Scientist: A tyrosine on a loop stands out at this site, near a strand dotted with acidic side chains. The target is a TusA family sulfurtransferase from Neokomagataea, possibly one domain of it, and the binder is an antibody Fv.

Target: MKENEIHTIDIRDKKCPMTTVYIRTKFDSIDAGDKLEIILKGHETRKNVQEMLRFIPCIVVKDFDVYMDDNSFSGLIEKE

Starting Fv: VH: EVQLVESGGGLVQPGGSLRLSCVASGLKLSKAQVSWVRQAPGKGLEWVSAISGNNGNTYYSDSVKGRFTISRDSSMNTLYLQMDSLRVEDTAVYFCARGLRIIISPGGRFDGMLKYWGQGTLVTVSS VL: QSVVTQPPSVSAAPGQKVTISCSGGSFGSSSILVSWYQQLPGTAPKLLIYDNSERASGIPDRFSGSKSGTSATLDITGLQTGDEADYYCGTGDNSRKRAVFGGGTKLTVL

Folding the sequences together gives this model.
């Protein structure tokens, strides 16, 4: 039996408003119960993505934390 | 049903070569990081090599770098390990393994987590 | 190359709790994610815990993991004789693009 998978989207090279568009598109394409790891850059993008996540059917598994020393962050959500 | 099956192990003299294969069914090896992990008889696990799911970048432990080559044939859902210049210390059971992460864009995380494992294939390097 | 250290053996009675440690010089970094594996004799390793504390599907909640400071731990409560196995921590280092396993811990259930 195949276990639910973890999908990764890296938006470090994307600019608003496309950052949330890429995340929403990917979130809509994954199965319920799958997880999505989001890699992003910058505090403003982090804040905007955190706000968007409040309005979609997901559980925050791991809140954004430092990813690399390039002002990037990684978070993990699960699709309900 | 998910299954990974390794093959190609055997007895070889030091300095020789072998090519290992790992055929997957029930899941795709493309777009996921896949690894070779070995275990010498009576010893612990040792990571050997990985190939990235998205861009096909390859990574090697220092113990095998320059001697082993990992590759993948996505159309055949098969992972390979070409082992050259074999040494006695390369004697081990070699496992094929894949994690849960599917890398969709360039530059995704290096994945050390391994969920799916084969049964292993034994490589013996002896005179 | 990094060294990841585990005690070579631990033991406890059925029903008890055991803690297996895993330590390395870079563990304080968020670039290091820890996984835990159980290996029963003659079998391939089985993933128990990934990403420091996430339980793999089908793993009972008496197995738990954490990472703090320079170390990680696997806790097993309600020990059963079937838990007798070798246990490995495995690290993925995103900054170095490498994985390293600990040397393994043999758990004996007395």

Colleague: That is the target's Tyr67. Every structure and outcome we discuss is computed, not measured. Numbering runs sequentially along each chain, with no antibody scheme. Each trial is compared with the template, the best design so far.

Scientist: Would you expect swapping light-chain Tyr50 to Asp to help the binder engage the target?

Colleague: No, it should hinder engagement. This framework tyrosine rests against the target's Ile6 and hydrogen-bonds to its Lys35. The variant has no reliable pose, but a short, charged aspartate is plausibly a poor cover for isoleucine.

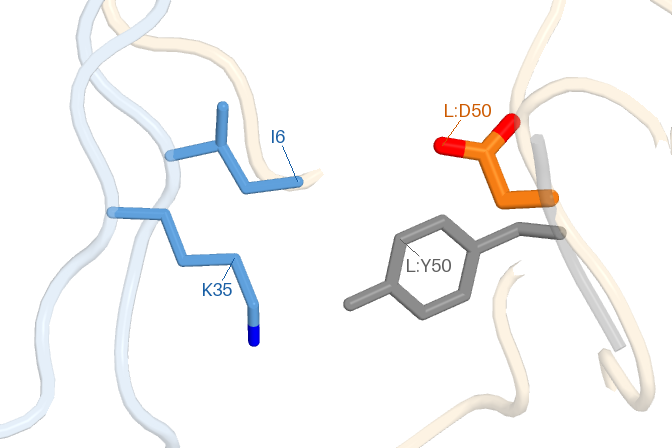
Light-chain Tyr50 to Asp beside target Ile6 and Lys35, with the old side chain gray, the new one orange and target residues blue. Here and below, any dashes link polar atoms that lie close in one sampled model; only those that persist from model to model count as bonds in the text.

Scientist: Do heavy-chain Arg98 to Asn and Ile102 to His, both in CDR-H3, reduce affinity?

Colleague: Yes, predicted affinity falls. Arg98 forms a salt bridge with target Glu5. Ile102 lies against target Glu5 and His7, and its backbone hydrogen-bonds to those of Ile6 and Thr8, as neighboring strands do. The swaps remove a charge and make a greasy position polar, but the pose is uncertain and neither can be blamed alone.

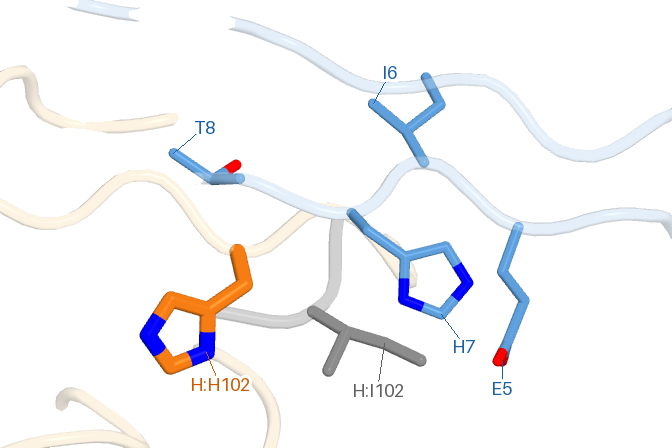
Heavy-chain Ile102 to His, laid onto the template's pose, with target Glu5, Ile6, His7 and Thr8.

Scientist: Is binding diminished with heavy-chain Gly107 to Leu and Tyr116 to Phe, also in CDR-H3?

Colleague: Yes, diminished in the prediction. Gly107 only grazes target Asp10, Arg12 and Tyr67, while Tyr116 hydrogen-bonds to the backbone of target Glu3. Leucine may crowd or stiffen the loop, and phenylalanine lacks the hydroxyl. The variant's placement is unclear, and the effects cannot be separated.

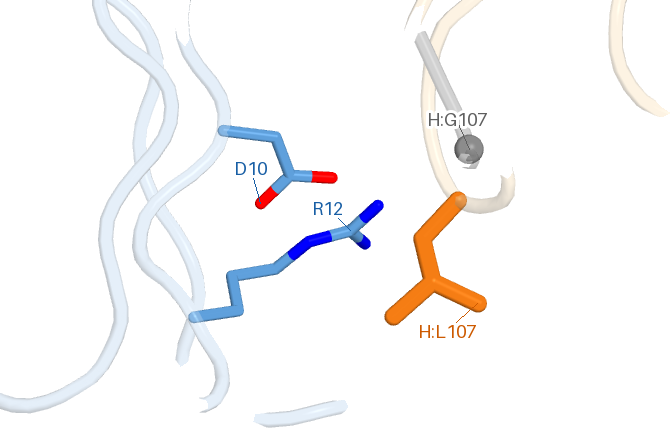
Heavy-chain Gly107 to Leu near target Asp10 and Arg12.

Scientist: Compare heavy-chain Ile102 to Val, alone, with the template. Which binds more tightly?

Colleague: Neither; their predicted binding looks equivalent, so the template stays. There is no dependable pose, but valine is also branched, nonpolar and suited to strands, so it could preserve the backbone pairing with target Ile6 and Thr8.

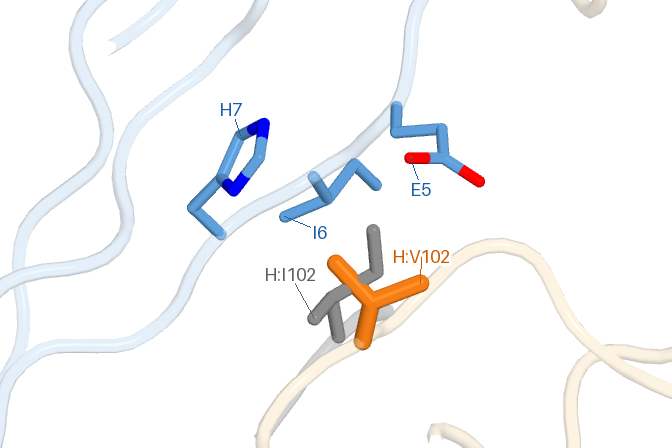
Heavy-chain Ile102 to Val beside target Glu5, Ile6 and His7.

Scientist: How should heavy-chain Ser105 to Ile rank against the template?

Colleague: Below it in predicted binding. This CDR-H3 serine hydrogen-bonds to the backbone of target Asp10. Isoleucine has no hydroxyl and needs more room; either could matter, though its contacts remain unresolved.

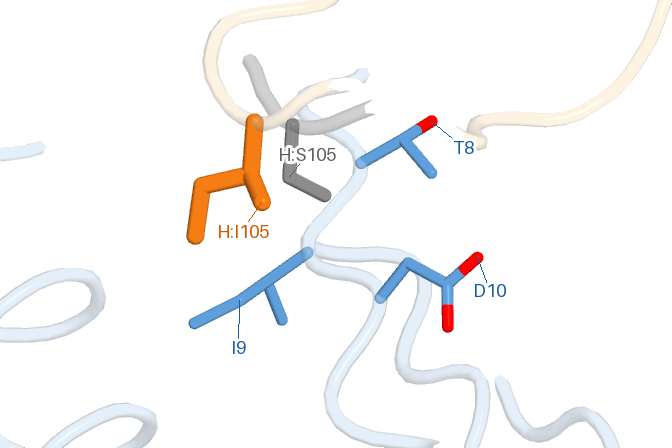
Heavy-chain Ser105 to Ile near target Thr8, Ile9 and Asp10.

Scientist: Would you expect heavy-chain Ile102 to Val together with Tyr116 to Leu to help?

Colleague: Yes, they should, and both carry forward into a new template. Val102 keeps isoleucine's contacts, including the backbone pairing. Leu116 gives up the hydrogen bond to target Glu3 and has no lasting partner on the target.

Elsewhere in CDR-H3, Arg101 and Ile103 settle against target Thr8, and the Ile104 backbone bonds to target Lys26. Heavy-chain Leu100 loses its backbone bond to target Ile6, Arg101 leaves that residue too, and Arg109 loses its packing with target Tyr67. Since valine alone is neutral, I infer that Leu116 or the combination helps, perhaps by reseating the loop.

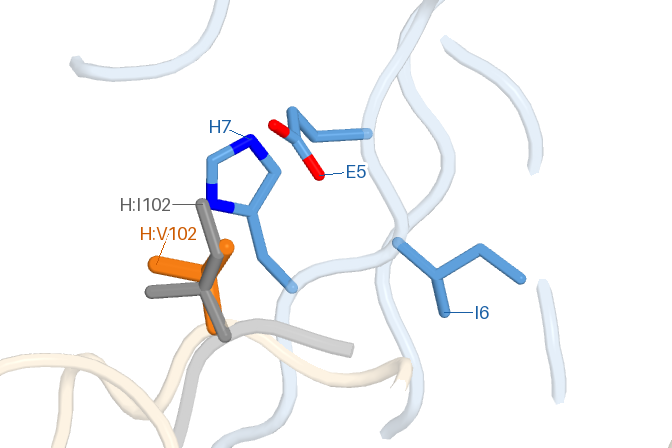
Heavy-chain Ile102 to Val with target Glu5, Ile6 and His7.

Scientist: Do heavy-chain Ile103 to Tyr and Ser105 to Gly reduce affinity?

Colleague: Yes, predicted affinity drops sharply. In the template, Ile103 touches target Thr8, while Ser105 meets target Ile9 and bonds to the Asp10 backbone. A bulky ring might not fit, and glycine might loosen the loop, but the pose is too uncertain to say which matters.

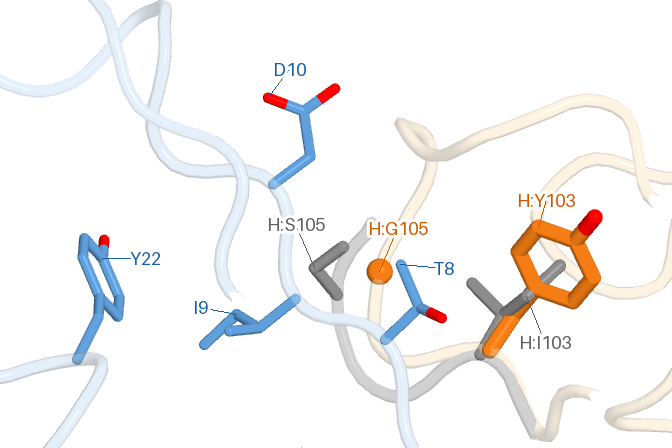
Heavy-chain Ile103 to Tyr and Ser105 to Gly near target Thr8, Ile9, Asp10 and Tyr22.

Scientist: Is binding diminished by light-chain Ser57 to Arg, in CDR-L2?

Colleague: No, predicted binding is about the same, and the swap is not kept. Ser57 has no persistent target contact in this template. Arginine reaches target Glu3 and forms a salt bridge, and heavy-chain Arg109 regains its packing with target Tyr67. Perhaps a bridge to that loop gains little over leaving both charges in water.

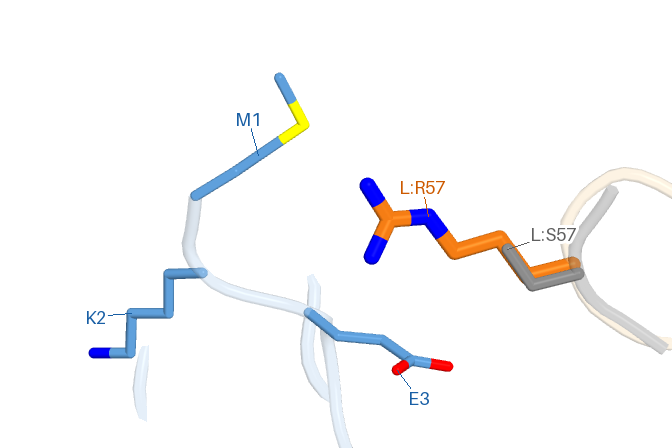
Light-chain Ser57 to Arg near target Met1, Lys2 and Glu3.

Scientist: Which binds more tightly, heavy-chain Ser105 to Thr or the template?

Colleague: The template, by a wide predicted margin. Threonine retains a hydroxyl that could bond to target Asp10, so that group alone seems insufficient. No trustworthy pose emerges, but threonine and isoleucine both branch close to the backbone, which may be awkward beside target Ile9.

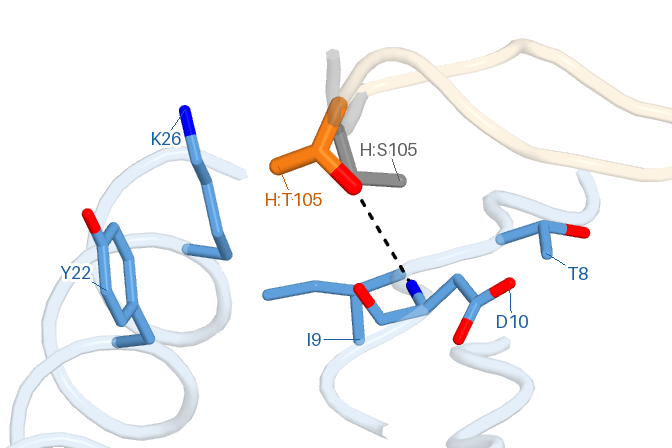
Heavy-chain Ser105 to Thr among target Thr8, Ile9, Asp10, Tyr22 and Lys26.

Scientist: How should light-chain Tyr50 to Asn rank?

Colleague: Far below the template in predicted binding. The tyrosine's contact here is with target Ile6. The variant's pose is unsettled, but neutral asparagine loses as aspartate does, which suggests that the missing ring matters, beyond any effect of charge.

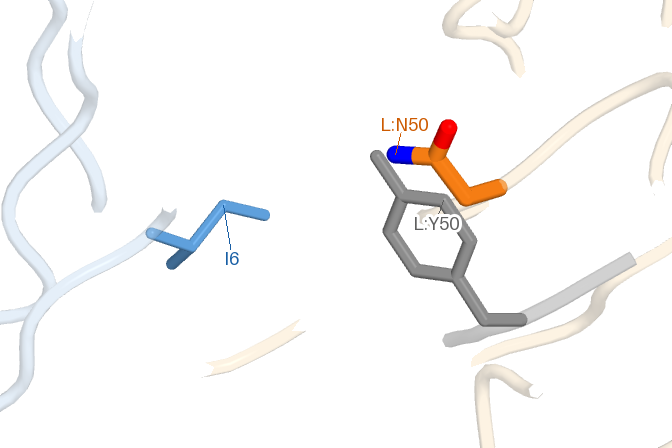
Light-chain Tyr50 to Asn beside target Ile6.

Scientist: Would you expect heavy-chain Arg101 to Ile to help?

Colleague: No, it should hinder engagement severely. This CDR-H3 arginine lies along target Thr8 and Glu37 and forms a salt bridge with the glutamate. Isoleucine has neither the reach nor the charge, a likely explanation, although its own contacts are unknown.

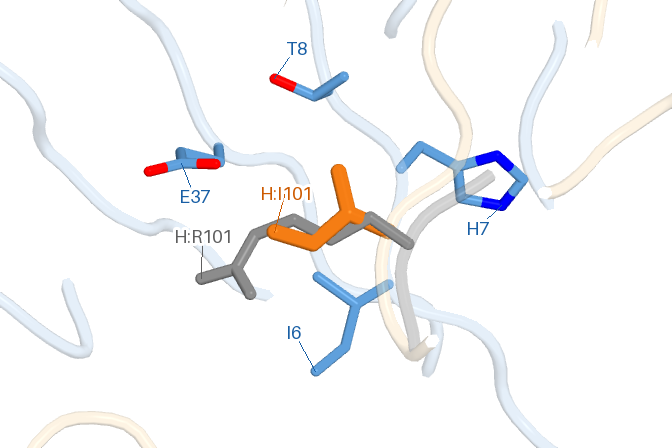
Heavy-chain Arg101 to Ile with target Ile6, His7, Thr8 and Glu37.

Scientist: Does heavy-chain Arg98 to Tyr reduce affinity?

Colleague: Yes, greatly, according to the prediction. Tyrosine cannot replace the salt bridge to target Glu5, and its ring could also disturb the base of CDR-H3. Without a clear pose, both explanations stay open.

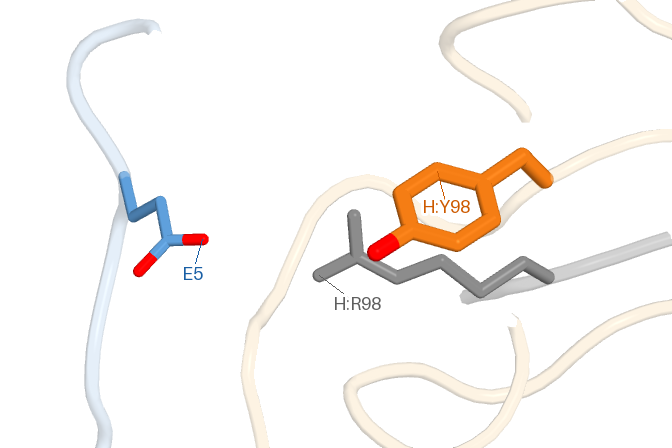
Heavy-chain Arg98 to Tyr near target Glu5.

Scientist: Is binding diminished by light-chain Asn94 to Asp, in CDR-L3?

Colleague: No; predicted binding is greatly enhanced, and this becomes the template. Asn94 only brushes target Tyr67 and Met68. Aspartate, similar in size but negative, forms a salt bridge with target Arg12 and both leans on and hydrogen-bonds to Tyr67. That apparently outweighs the nearby like charge of target Asp10.

Heavy-chain Pro106 also gains contact with target Ile9, Lys14 and Tyr22. Meanwhile heavy-chain Arg101 loses its packing with target Glu37, Ile104 its bond to target Lys26, and Arg98 its bridge to target Glu5. So that bridge looks dispensable, and may not be the whole story behind the Arg98 swaps.

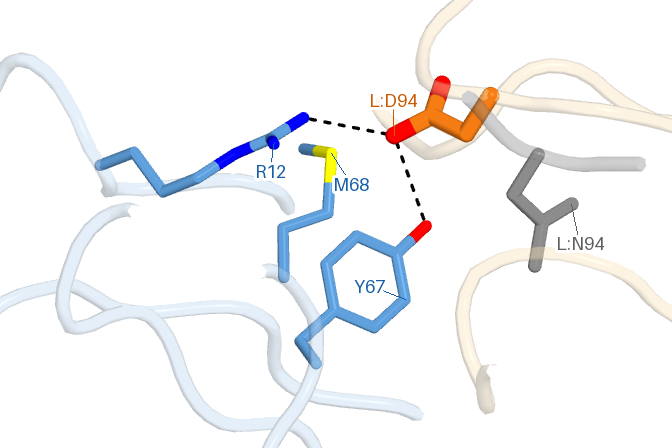
Light-chain Asn94 to Asp with target Arg12, Tyr67 and Met68.

Scientist: Compare heavy-chain Arg109 to Leu plus light-chain Ser30 to Asp with the template. Which binds more tightly?

Colleague: The template is predicted to bind far more tightly. Arg109, in CDR-H3, stretches across target Glu37, Ile39 and Tyr67, with a salt bridge to Glu37, a hydrogen bond to Tyr67 and a backbone-mediated bond with Thr8. Ser30, in CDR-L1, bonds to the backbone of target Val66. Leucine lacks arginine's polar tip, and aspartate cannot donate a hydrogen bond as serine does. Either could hurt; the variant cannot be placed reliably.

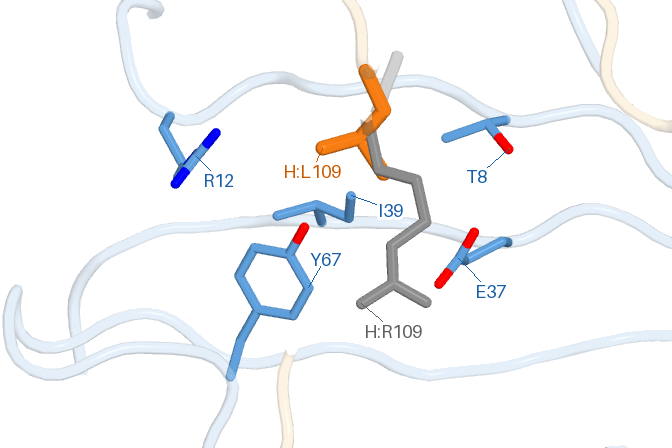
Heavy-chain Arg109 to Leu among target Thr8, Arg12, Glu37, Ile39 and Tyr67.

Scientist: How should heavy-chain Arg109 to Val with light-chain Asp94 to Tyr rank?

Colleague: Far below the template in predicted binding. Val109 touches target Thr8 and Asp10 but no longer reaches Glu37, Ile39 or Tyr67. Tyr94 loses the bridge to target Arg12 and only skims Tyr67. Light-chain Asp51 now sits near the like charge of target Glu37, and heavy-chain Ile103 and Pro106 lose packing. Heavy-chain Arg98 and Ser105 recover their bonds to target Glu5 and Asp10, apparently without compensating. This trial cannot divide the loss between the swaps.

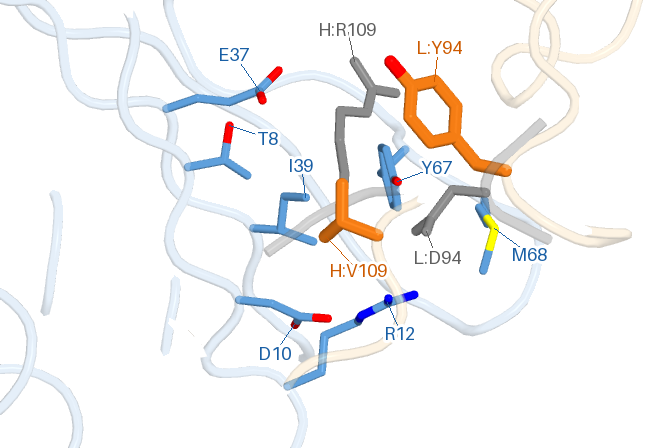
Heavy-chain Arg109 to Val and light-chain Asp94 to Tyr with target Thr8, Asp10, Arg12, Glu37, Ile39, Tyr67 and Met68.

Scientist: Would you expect light-chain Asp94 to Tyr alone to help?

Colleague: No, it should hinder engagement badly even with heavy-chain Arg109 intact. The bridge to target Arg12 and hydrogen bond to Tyr67 disappear, and heavy-chain Pro106 leaves target Ile9, Lys14 and Tyr22. Some contacts return, including heavy-chain Arg98's bridge to target Glu5. With both asparagine and tyrosine far behind aspartate, I infer that negative charge matters here.

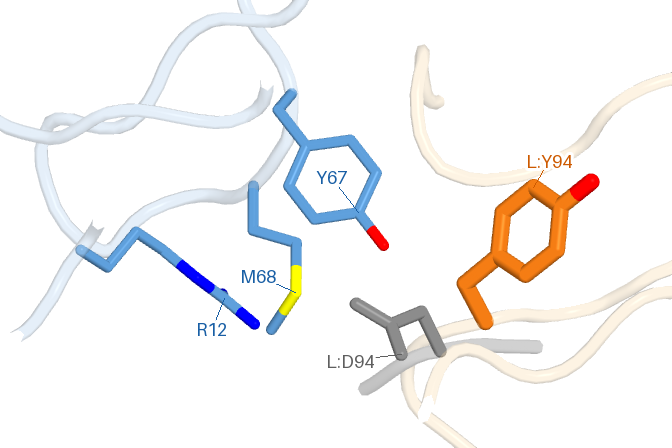
Light-chain Asp94 to Tyr near target Arg12, Tyr67 and Met68.

Scientist: Do heavy-chain Ser105 to Ala and light-chain Tyr50 to Ile reduce affinity?

Colleague: Yes, the predicted loss is large. Ser105 now only brushes target Ile9, Tyr22 and Lys26, and alanine just grazes Ile9. Ile50 scarcely reaches target Ile6, where tyrosine sits snugly, and heavy-chain Arg109 loses its bond with target Thr8. Nonpolar character alone may not replace the ring, but neither swap is isolated.

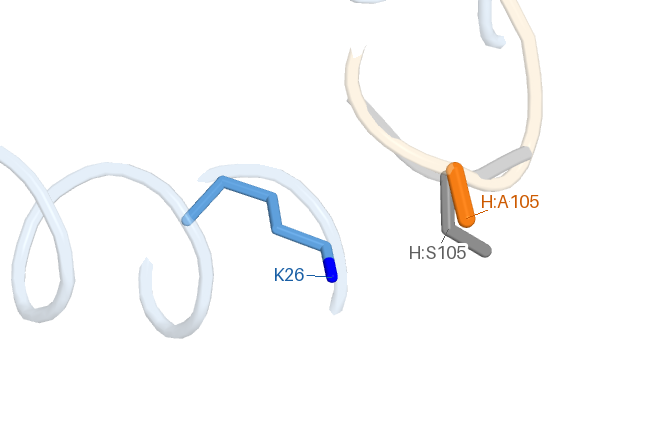
Heavy-chain Ser105 to Ala near target Lys26.

Scientist: Which design comes out best overall?

Colleague: The one with heavy-chain Ile102 to Val and Tyr116 to Leu, plus light-chain Asn94 to Asp. Its predicted binding is far better than the starting design's, with moderate confidence in the interface.

Final Fv: VH: EVQLVESGGGLVQPGGSLRLSCVASGLKLSKAQVSWVRQAPGKGLEWVSAISGNNGNTYYSDSVKGRFTISRDSSMNTLYLQMDSLRVEDTAVYFCARGLRVIISPGGRFDGMLKLWGQGTLVTVSS VL: QSVVTQPPSVSAAPGQKVTISCSGGSFGSSSILVSWYQQLPGTAPKLLIYDNSERASGIPDRFSGSKSGTSATLDITGLQTGDEADYYCGTGDDSRKRAVFGGGTKLTVL

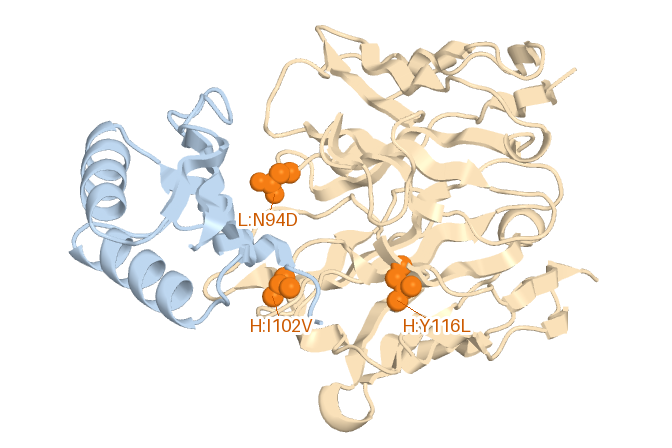
The whole final complex, with the target pale blue, the binder pale orange and side chains that differ from the start as orange spheres.

Scientist: What does this target want from a binder?

Colleague: The predictions favor a CDR-H3 that pairs its backbone with the target strand from Ile6 to Asp10, through heavy-chain Val102, Ile104 and Gly107. Heavy-chain position 102 accepts valine or isoleucine, with valine doing best alongside Leu116, and Pro106 nestles by target Ile9 and Tyr22. Target Glu37 draws long, positive side chains at heavy-chain 101 and probably 109. On the light chain, they favor tyrosine at 50 against target Ile6, and a small acid at 94 to join target Arg12 and Tyr67.

They disfavor branched replacements for heavy-chain Ser105, tyrosine at heavy-chain 98, removing the charge of heavy-chain Arg101 or light-chain Asp94, and small polar residues at light-chain 50. An extra salt bridge to target Glu3 offers no clear predicted gain.